Client: The target is a HEAT repeat domain-containing protein from Ignavibacteria, possibly just one domain of it: MRAANITKQLTKTLVFTLVLVLLTGSISNGQTASAELKKHKRMIENLIIGIQSPNEGVKRECIYYAGKYEFTETVDVLIDVLKNEKNSKNRALIALALYRIGDEKGIQAVYDAASTESDAKVKRTYSAIVAEYKAAKAIAANE

The starting design is a 64-residue minibinder: METAKKALLDVIFKAFYANFDSDDDDDDFDPDKQIEKLKKAAEEAGMPDDEVDSLLRLFKSLFV

Predicted structure:
Amino acid sequence: MRAANITKQLTKTLVFTLVLVLLTGSISNGQTASAELKKHKRMIENLIIGIQSPNEGVKRECIYYAGKYEFTETVDVLIDVLKNEKNSKNRALIALALYRIGDEKGIQAVYDAASTESDAKVKRTYSAIVAEYKAAKAIAANE
Amino acid sequence: METAKKALLDVIFKAFYANFDSDDDDDDFDPDKQIEKLKKAAEEAGMPDDEVDSLLRLFKSLFV
């Protein structure tokens, strides 16, 4: 029990420490090979199935990767799951994935969900996402 | 999205996912220290102050 808790603490600390390491490295954007396009299509198909999985671990992993790889094709299923999700932390994870993807339909769904969200922390997460998206869009429009 | 902002969001997103089932009490996790490090990294990447503030607000809503 204590050993398992220490391992989880080390993992959490390691992730936050890696923030600084990753920020000092170059991160290439948009240099995709054709192999990544094939993985992208296969991942989309698997992620749509996994996002709807009754297995909570599979569902969360698939939500995470849908957002990480910005698969716009997963937005509809993410919205559907968000509407029926009973676990508040799952709702926050879905909202983060939708924000990471950045599709307006997904952001609208997060905005709509905020009006009926009963968990104060999740509602605050939704509000932060919507506010940041609007600010970023206003900046882009001025170009 | 800017490369630095994408990287920071990815780290926040991964951290939330990685700690999803943690019953983390708050004894070894110092969110103020991580907020300061995240703020410094975002500012060094050239993010505008209001975008940095929004990113930190999102972090706080997830981990605080």

Consultant: All structures and outcomes here, including any verdict on binding, are computed rather than measured.

Client: What does K5E/F20K/L58Y do to the binder?

Consultant: It ranks far worse than the start. In the binder's first helix, K5 pairs with target E132 and F20 lies against target R60, K89, N90 and L93. In its third helix, L58 meets target L96, Y99 and A128. The variant has no reliable placement, so blame is hard to assign, but an acid facing E132 and a lysine among basic residues could both be repelled.

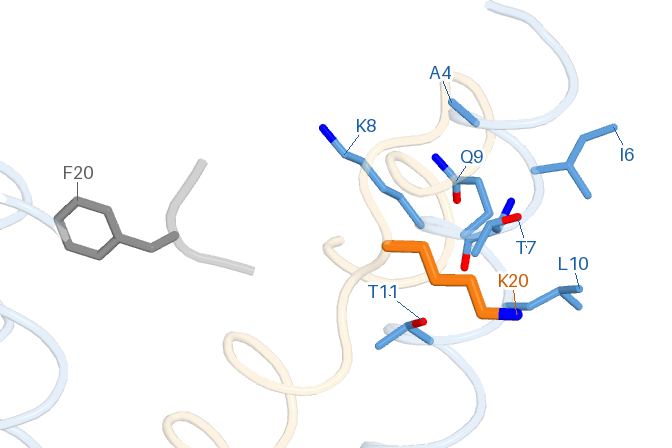
F20K overlaid on the earlier design's pose near target I6, T7, K8 and L10, with the old side chain gray, the new one orange and target residues blue. Here and below, any dashes link polar atoms that lie close in one sampled model; the text goes by what most predictions agree on, which may be fewer bonds.

Client: What about K14W/S54V?

Consultant: The ranking is about the same, so the start remains the running best. W14 rests against target Y64 as the lysine does, and V54, in the third helix, takes over the serine's contact with target E132. The pose shifts, bringing binder R57 onto target A128 and taking binder Y17 off target L93.

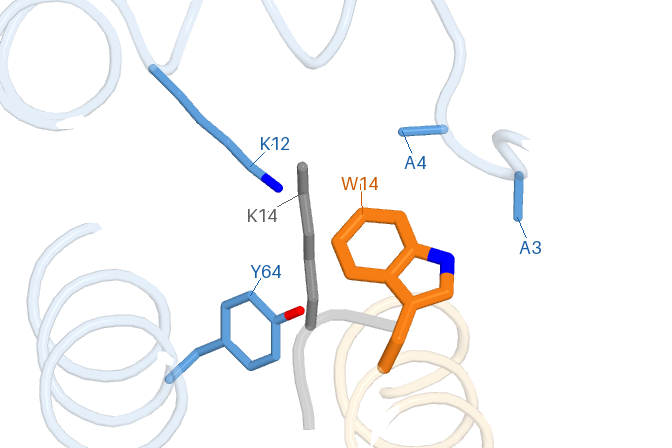
K14W with target Y64 and K12.

Client: And Y17F?

Consultant: It is expected to make little difference and is not kept. Either ring at this first-helix position touches target R60, E61, Y64 and L93, which suggests the hydroxyl adds little.

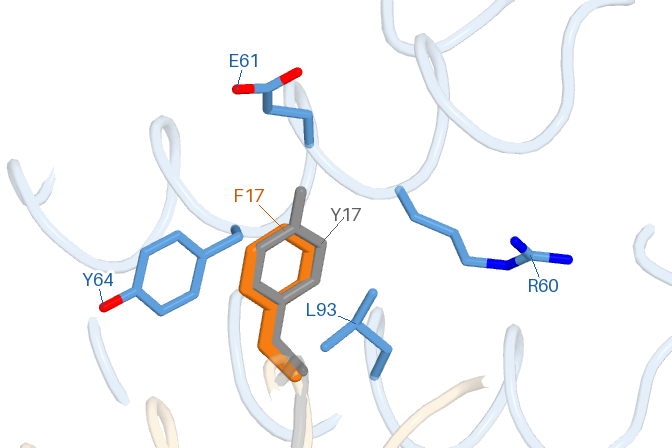
Y17F with target R60, E61, Y64 and L93.

Client: How does D23E/E51D/L58R fare?

Consultant: Far worse, by the ranking, and with no dependable pose. In the running best, binder D23 is in a loop without steady target contact, and E51, in the third helix, only grazes target I139. That makes L58R the likeliest cause, since it brings a charge to the largely nonpolar patch of target L96, Y99 and A128, though it is not isolated.

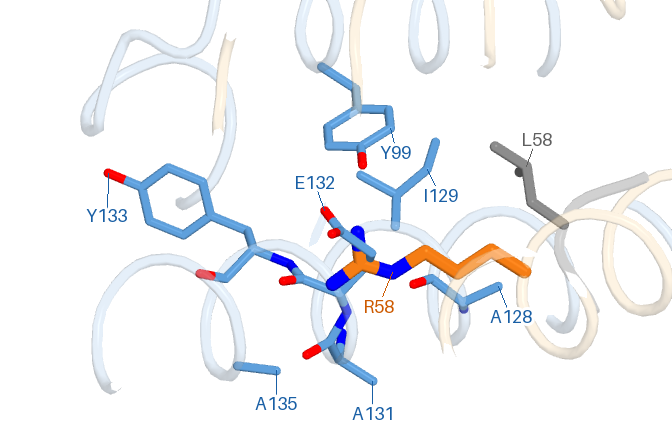
L58R overlaid on the earlier design's pose, near target Y99, A128, I129 and E132.

Client: What happens with K5N/S61H?

Consultant: The pair is expected to hurt, and the pose becomes uncertain. Asparagine cannot make K5's salt bridge to target E132. S61, in the third helix, sits against target R124 and T125 and hydrogen bonds to the latter, where a histidine may be too bulky. Either change could be responsible.

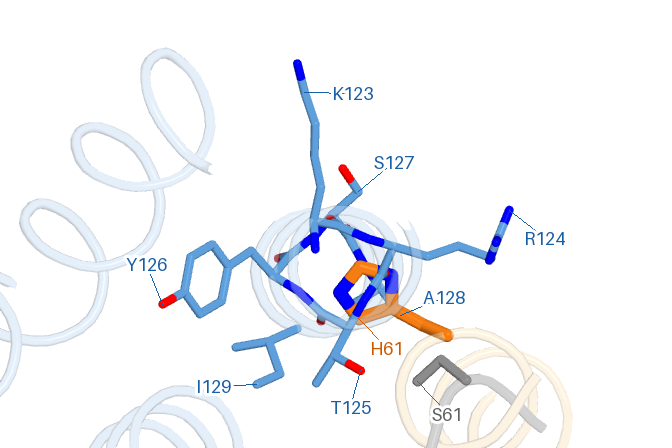
S61H overlaid on the earlier design's pose, near target R124, T125 and A128.

Client: What about V64Y, at the binder's C-terminus?

Consultant: It ranks better and becomes the running best. The contacts do not really explain why, since valine and tyrosine both just brush target K121. The only gain is elsewhere, where binder D10 settles against target R100.

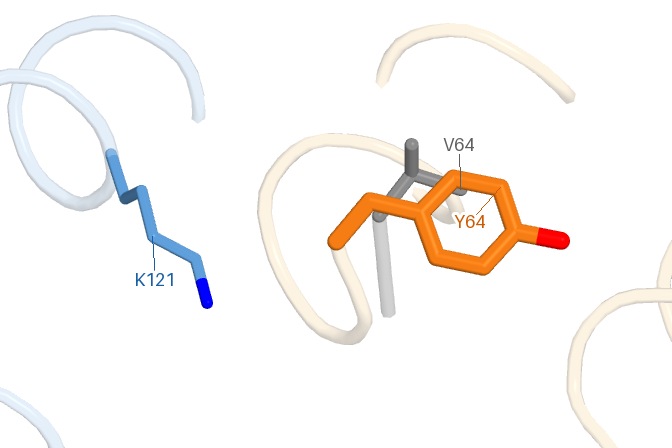
V64Y with target K121.

Client: How about F16Y/L58I?

Consultant: Together they are expected to help, and both carry forward. In the first helix, Y16 keeps the phenylalanine's contacts with target K89, A92, L93 and L96, and adds a hydrogen bond to the backbone of K89. Position 58 moves from target L96 and A128 to Y99, A128 and I129. An added polar anchor and a differently fitted nonpolar side chain are both plausible contributors.

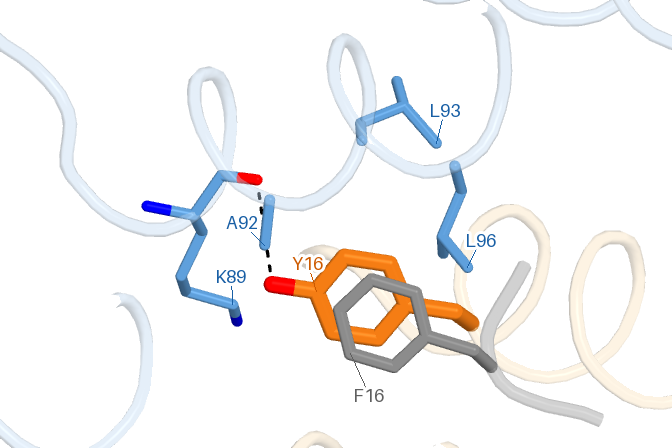
F16Y with target K89, A92, L93 and L96.

Client: And L9A/F20I/S61T?

Consultant: This variant ranks better, so it takes over as the running best. In the first helix, A9 largely gives up the leucine's contact with target Y99 and R100. I20 loses target N90 but retains R60, L93 and K89, including a backbone hydrogen bond to K89. T61 preserves the serine's contacts and its hydrogen bond to target T125. Elsewhere, binder Y17 gains target L93 and binder I58 reaches target E132, while binder Y16 lies less closely against target K89. Binder K6 also moves away from the like-charged target R100. The helices may simply seat better, but no single change can claim the credit.

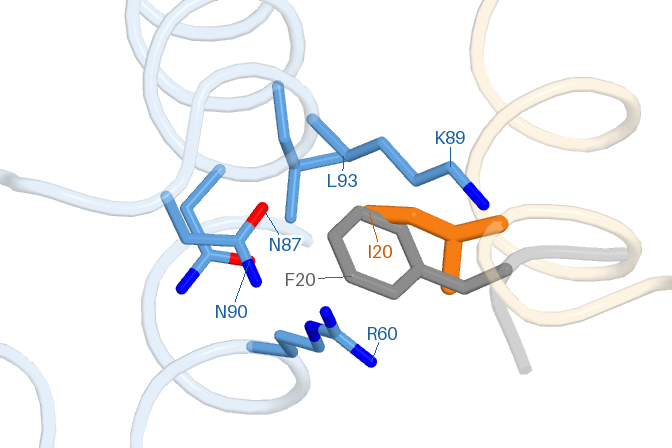
F20I with target R60, K89, N90 and L93.

Client: What does I20E/E51D do?

Consultant: It is expected to hurt a great deal. E20 holds on to target K89 alone, losing R60, L93 and the backbone hydrogen bond. D51 leaves target I139 and sits near the like-charged E132. Despite its basic neighbours, position 20 seems to prefer a nonpolar side chain, though both charges tried there come with other changes.

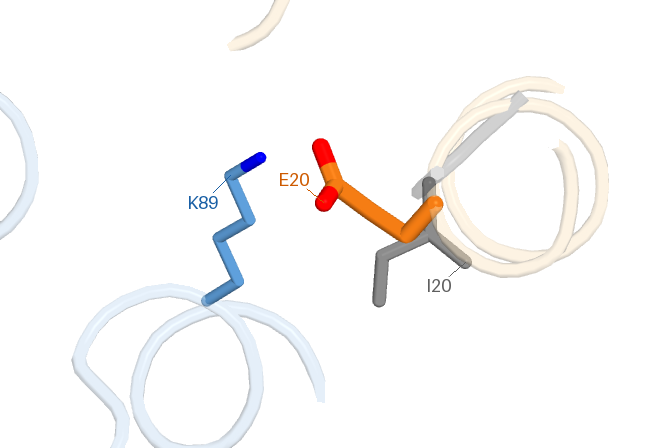
I20E near target K89, with the old binder overlaid on the new pose.

Client: What about Y17V/D21V?

Consultant: That ranks far worse, with no trustworthy pose. Valine is probably too short to span target R60, E61, Y64 and L93 as Y17 does, and it cannot replace the salt bridge from the binder's loop residue D21 to target R60. The two losses cannot be separated.

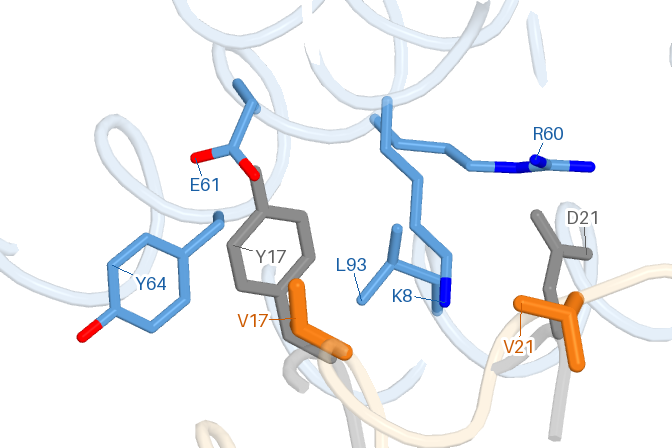
Y17V/D21V with target R60, E61, Y64 and L93.

Client: How does K5Y/Y16F come out?

Consultant: It ranks far below the running best. Y5 touches target E132 and hydrogen bonds to it and to Y99, but the salt bridge is gone. F16 still covers target A92, L93 and L96, without the hydrogen bond to the K89 backbone. The new contacts apparently fail to make up for one or both of those losses.

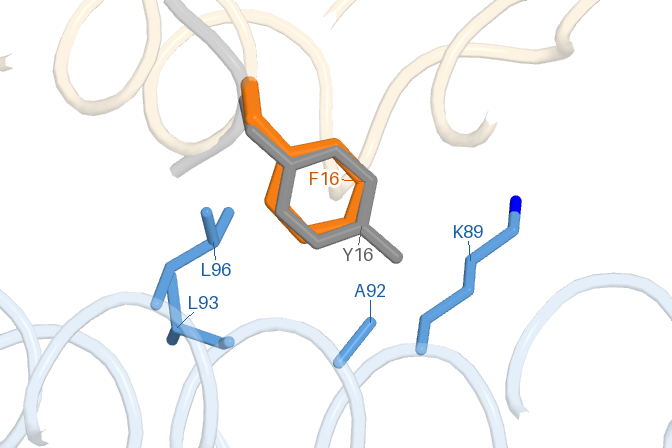
Y16F with target K89, A92, L93 and L96, the old binder overlaid on the new pose.

Client: And D10E/S54R?

Consultant: The prediction is that it helps, making it the new running best. In the first helix, D10 by now forms a salt bridge only with target R100. E10, probably thanks to its longer reach, bridges to both K68 and R100 and hydrogen bonds to target Y64. R54 loses the serine's hydrogen bond to target E132 but lies along E132 and A135. Binder R57 also meets target A128, while binder E51 comes near the like-charged E132. Either change, or both, may supply the gain.

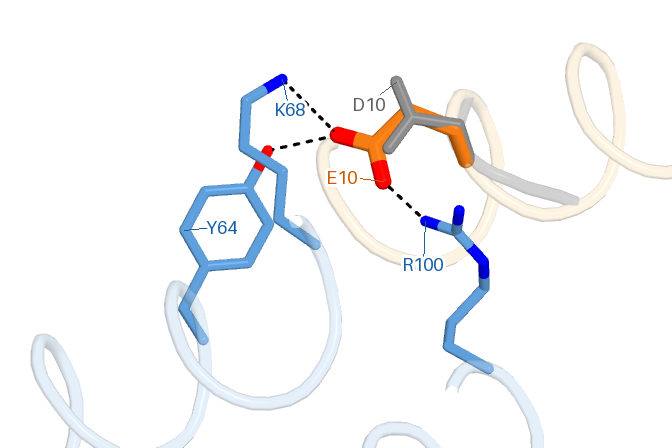
D10E with target Y64, K68 and R100.

Client: What about K5R/Y17L?

Consultant: This one ranks worse. R5 keeps the positive charge but not the salt bridge, only skimming target Y99 and E132. L17 retains target R60, Y64 and L93 but loses E61. Binder E10 gains some contact with target Y64, evidently not enough. Charge alone may not suffice at 5, or position 17 may need a ring.

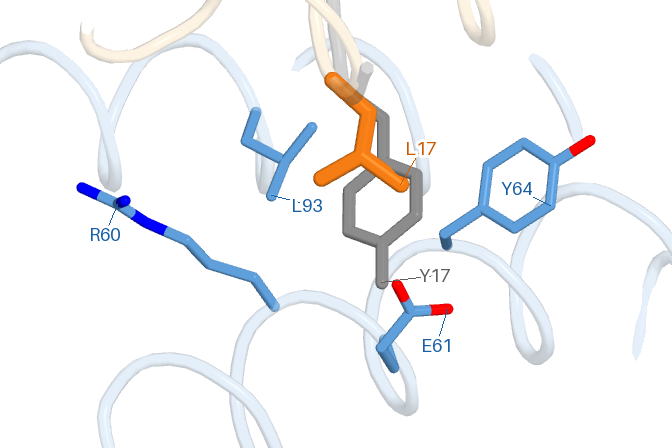
Y17L with target R60, E61, Y64 and L93.

Client: What happens with F13Q/F63W?

Consultant: The ranking hardly moves, and the running best stands. F13, in the first helix, contacts target Y64, G67, L93, L96, A97 and R100. Q13 keeps Y64, L96 and R100, adding hydrogen bonds to R100 and the Y64 backbone. Position 63, in the third helix, is only faintly in touch with target K121 either way. Binder T61 and Y64 gain backbone hydrogen bonds to target T125 and R124 respectively, while binder E10 loses its links to target Y64 and R100. The gains and losses may cancel.

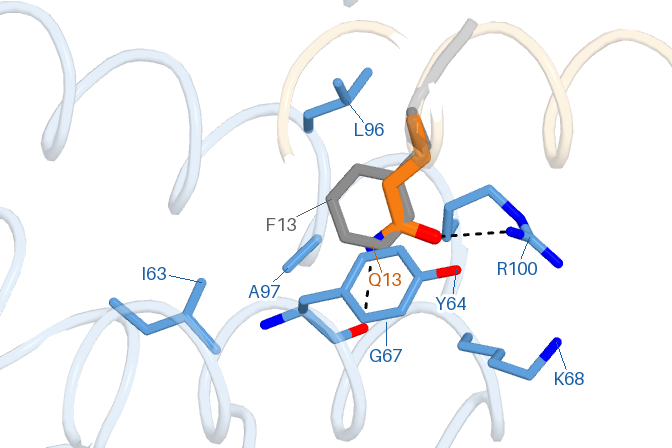
F13Q with target Y64, G67, L96, A97 and R100.

Client: How about L62Y?

Consultant: It is expected to hurt badly. L62, in the third helix, nestles against target L96 and makes a backbone hydrogen bond to target K121. The tyrosine does neither, merely brushing target K89, K121 and T125. Binder R54 and T61 also lose close contact with target E132 and T125 respectively, suggesting that the ring does not fit and unsettles the helix.

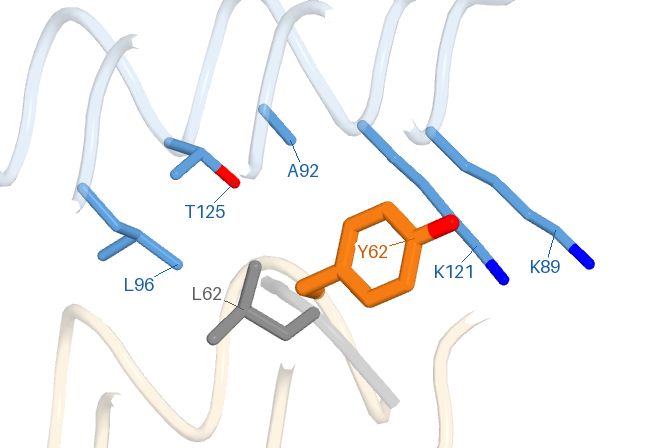
L62Y with target K89, L96, K121 and T125.

Client: And I58F?

Consultant: It ranks far worse. F58 keeps the isoleucine's contacts with target Y99, A128, I129 and E132 and adds L96. However, binder K5 loses its salt bridge to target E132, and binder F13 comes away from target L93. The ring probably takes up too much room and disturbs the first helix, which would also fit the poor results with the large tyrosine and arginine at 58.

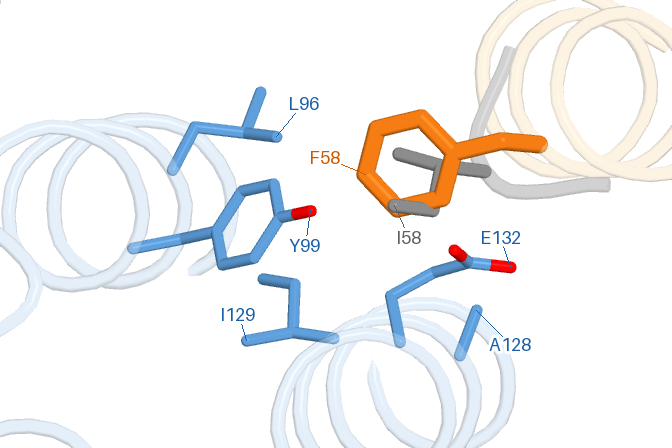
I58F with target L96, Y99, A128, I129 and E132.

Client: What does K6N/E10W do?

Consultant: A large loss is expected. In the first helix, N6 trades the lysine's salt bridge to target E70 for a backbone hydrogen bond to target R100. W10 lies against target Y64, K68 and R100 but has none of the glutamate's polar bonds. Binder K14 and R57 also lose target Y64 and A128 respectively. The missing charge pairs are the likely cause, though their shares are unknown.

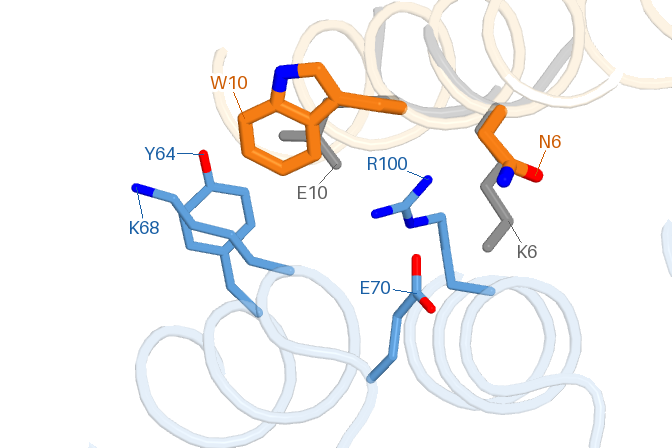
K6N/E10W with target Y64, K68, E70 and R100.

Client: Which design is best overall?

Consultant: The one reached with D10E/S54R, which carries L9A/D10E/F16Y/F20I/S54R/L58I/S61T/V64Y in all. It ranks far better than the start and has a confidently predicted interface. Its sequence is: METAKKALAEVIFKAYYANIDSDDDDDDFDPDKQIEKLKKAAEEAGMPDDEVDRLLRIFKTLFY

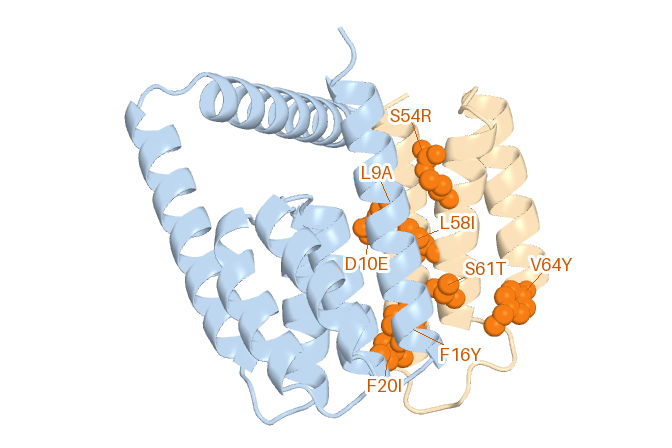
The whole final complex, with the target pale blue, the binder pale orange and side chains that differ from the start as orange spheres.

Client: So what does this target want from a binder?

Consultant: The predictions favor nonpolar contact from the first and third helices, edged with matching charges. The clearest evidence is for aliphatic side chains at 58 and 62: isoleucine against target Y99, A128 and I129, and leucine against target L96. An aromatic ring at either is expected to hurt greatly, even as the only change.

Along the first helix, they favor tyrosine at 16 to bond with the target's K89 backbone, an aromatic at 17 across target R60, E61, Y64 and L93, and an uncharged residue such as isoleucine at 20. F13 makes broad contact, though glutamine appears tolerated there. For charges, they favor K5 opposite target E132, K6 opposite target E70, and E10 between target K68 and R100. A small hydroxyl-bearing residue at 61 suits target T125, and the best design also has arginine at 54 and, for unclear reasons, tyrosine at 64.

Most of these preferences come from combined changes and so are less certain. With that caveat, the predictions argue against replacing K5, breaking the other salt bridges, dropping the ring at 17, putting a charge at 20 or 58, or adding bulk at 61.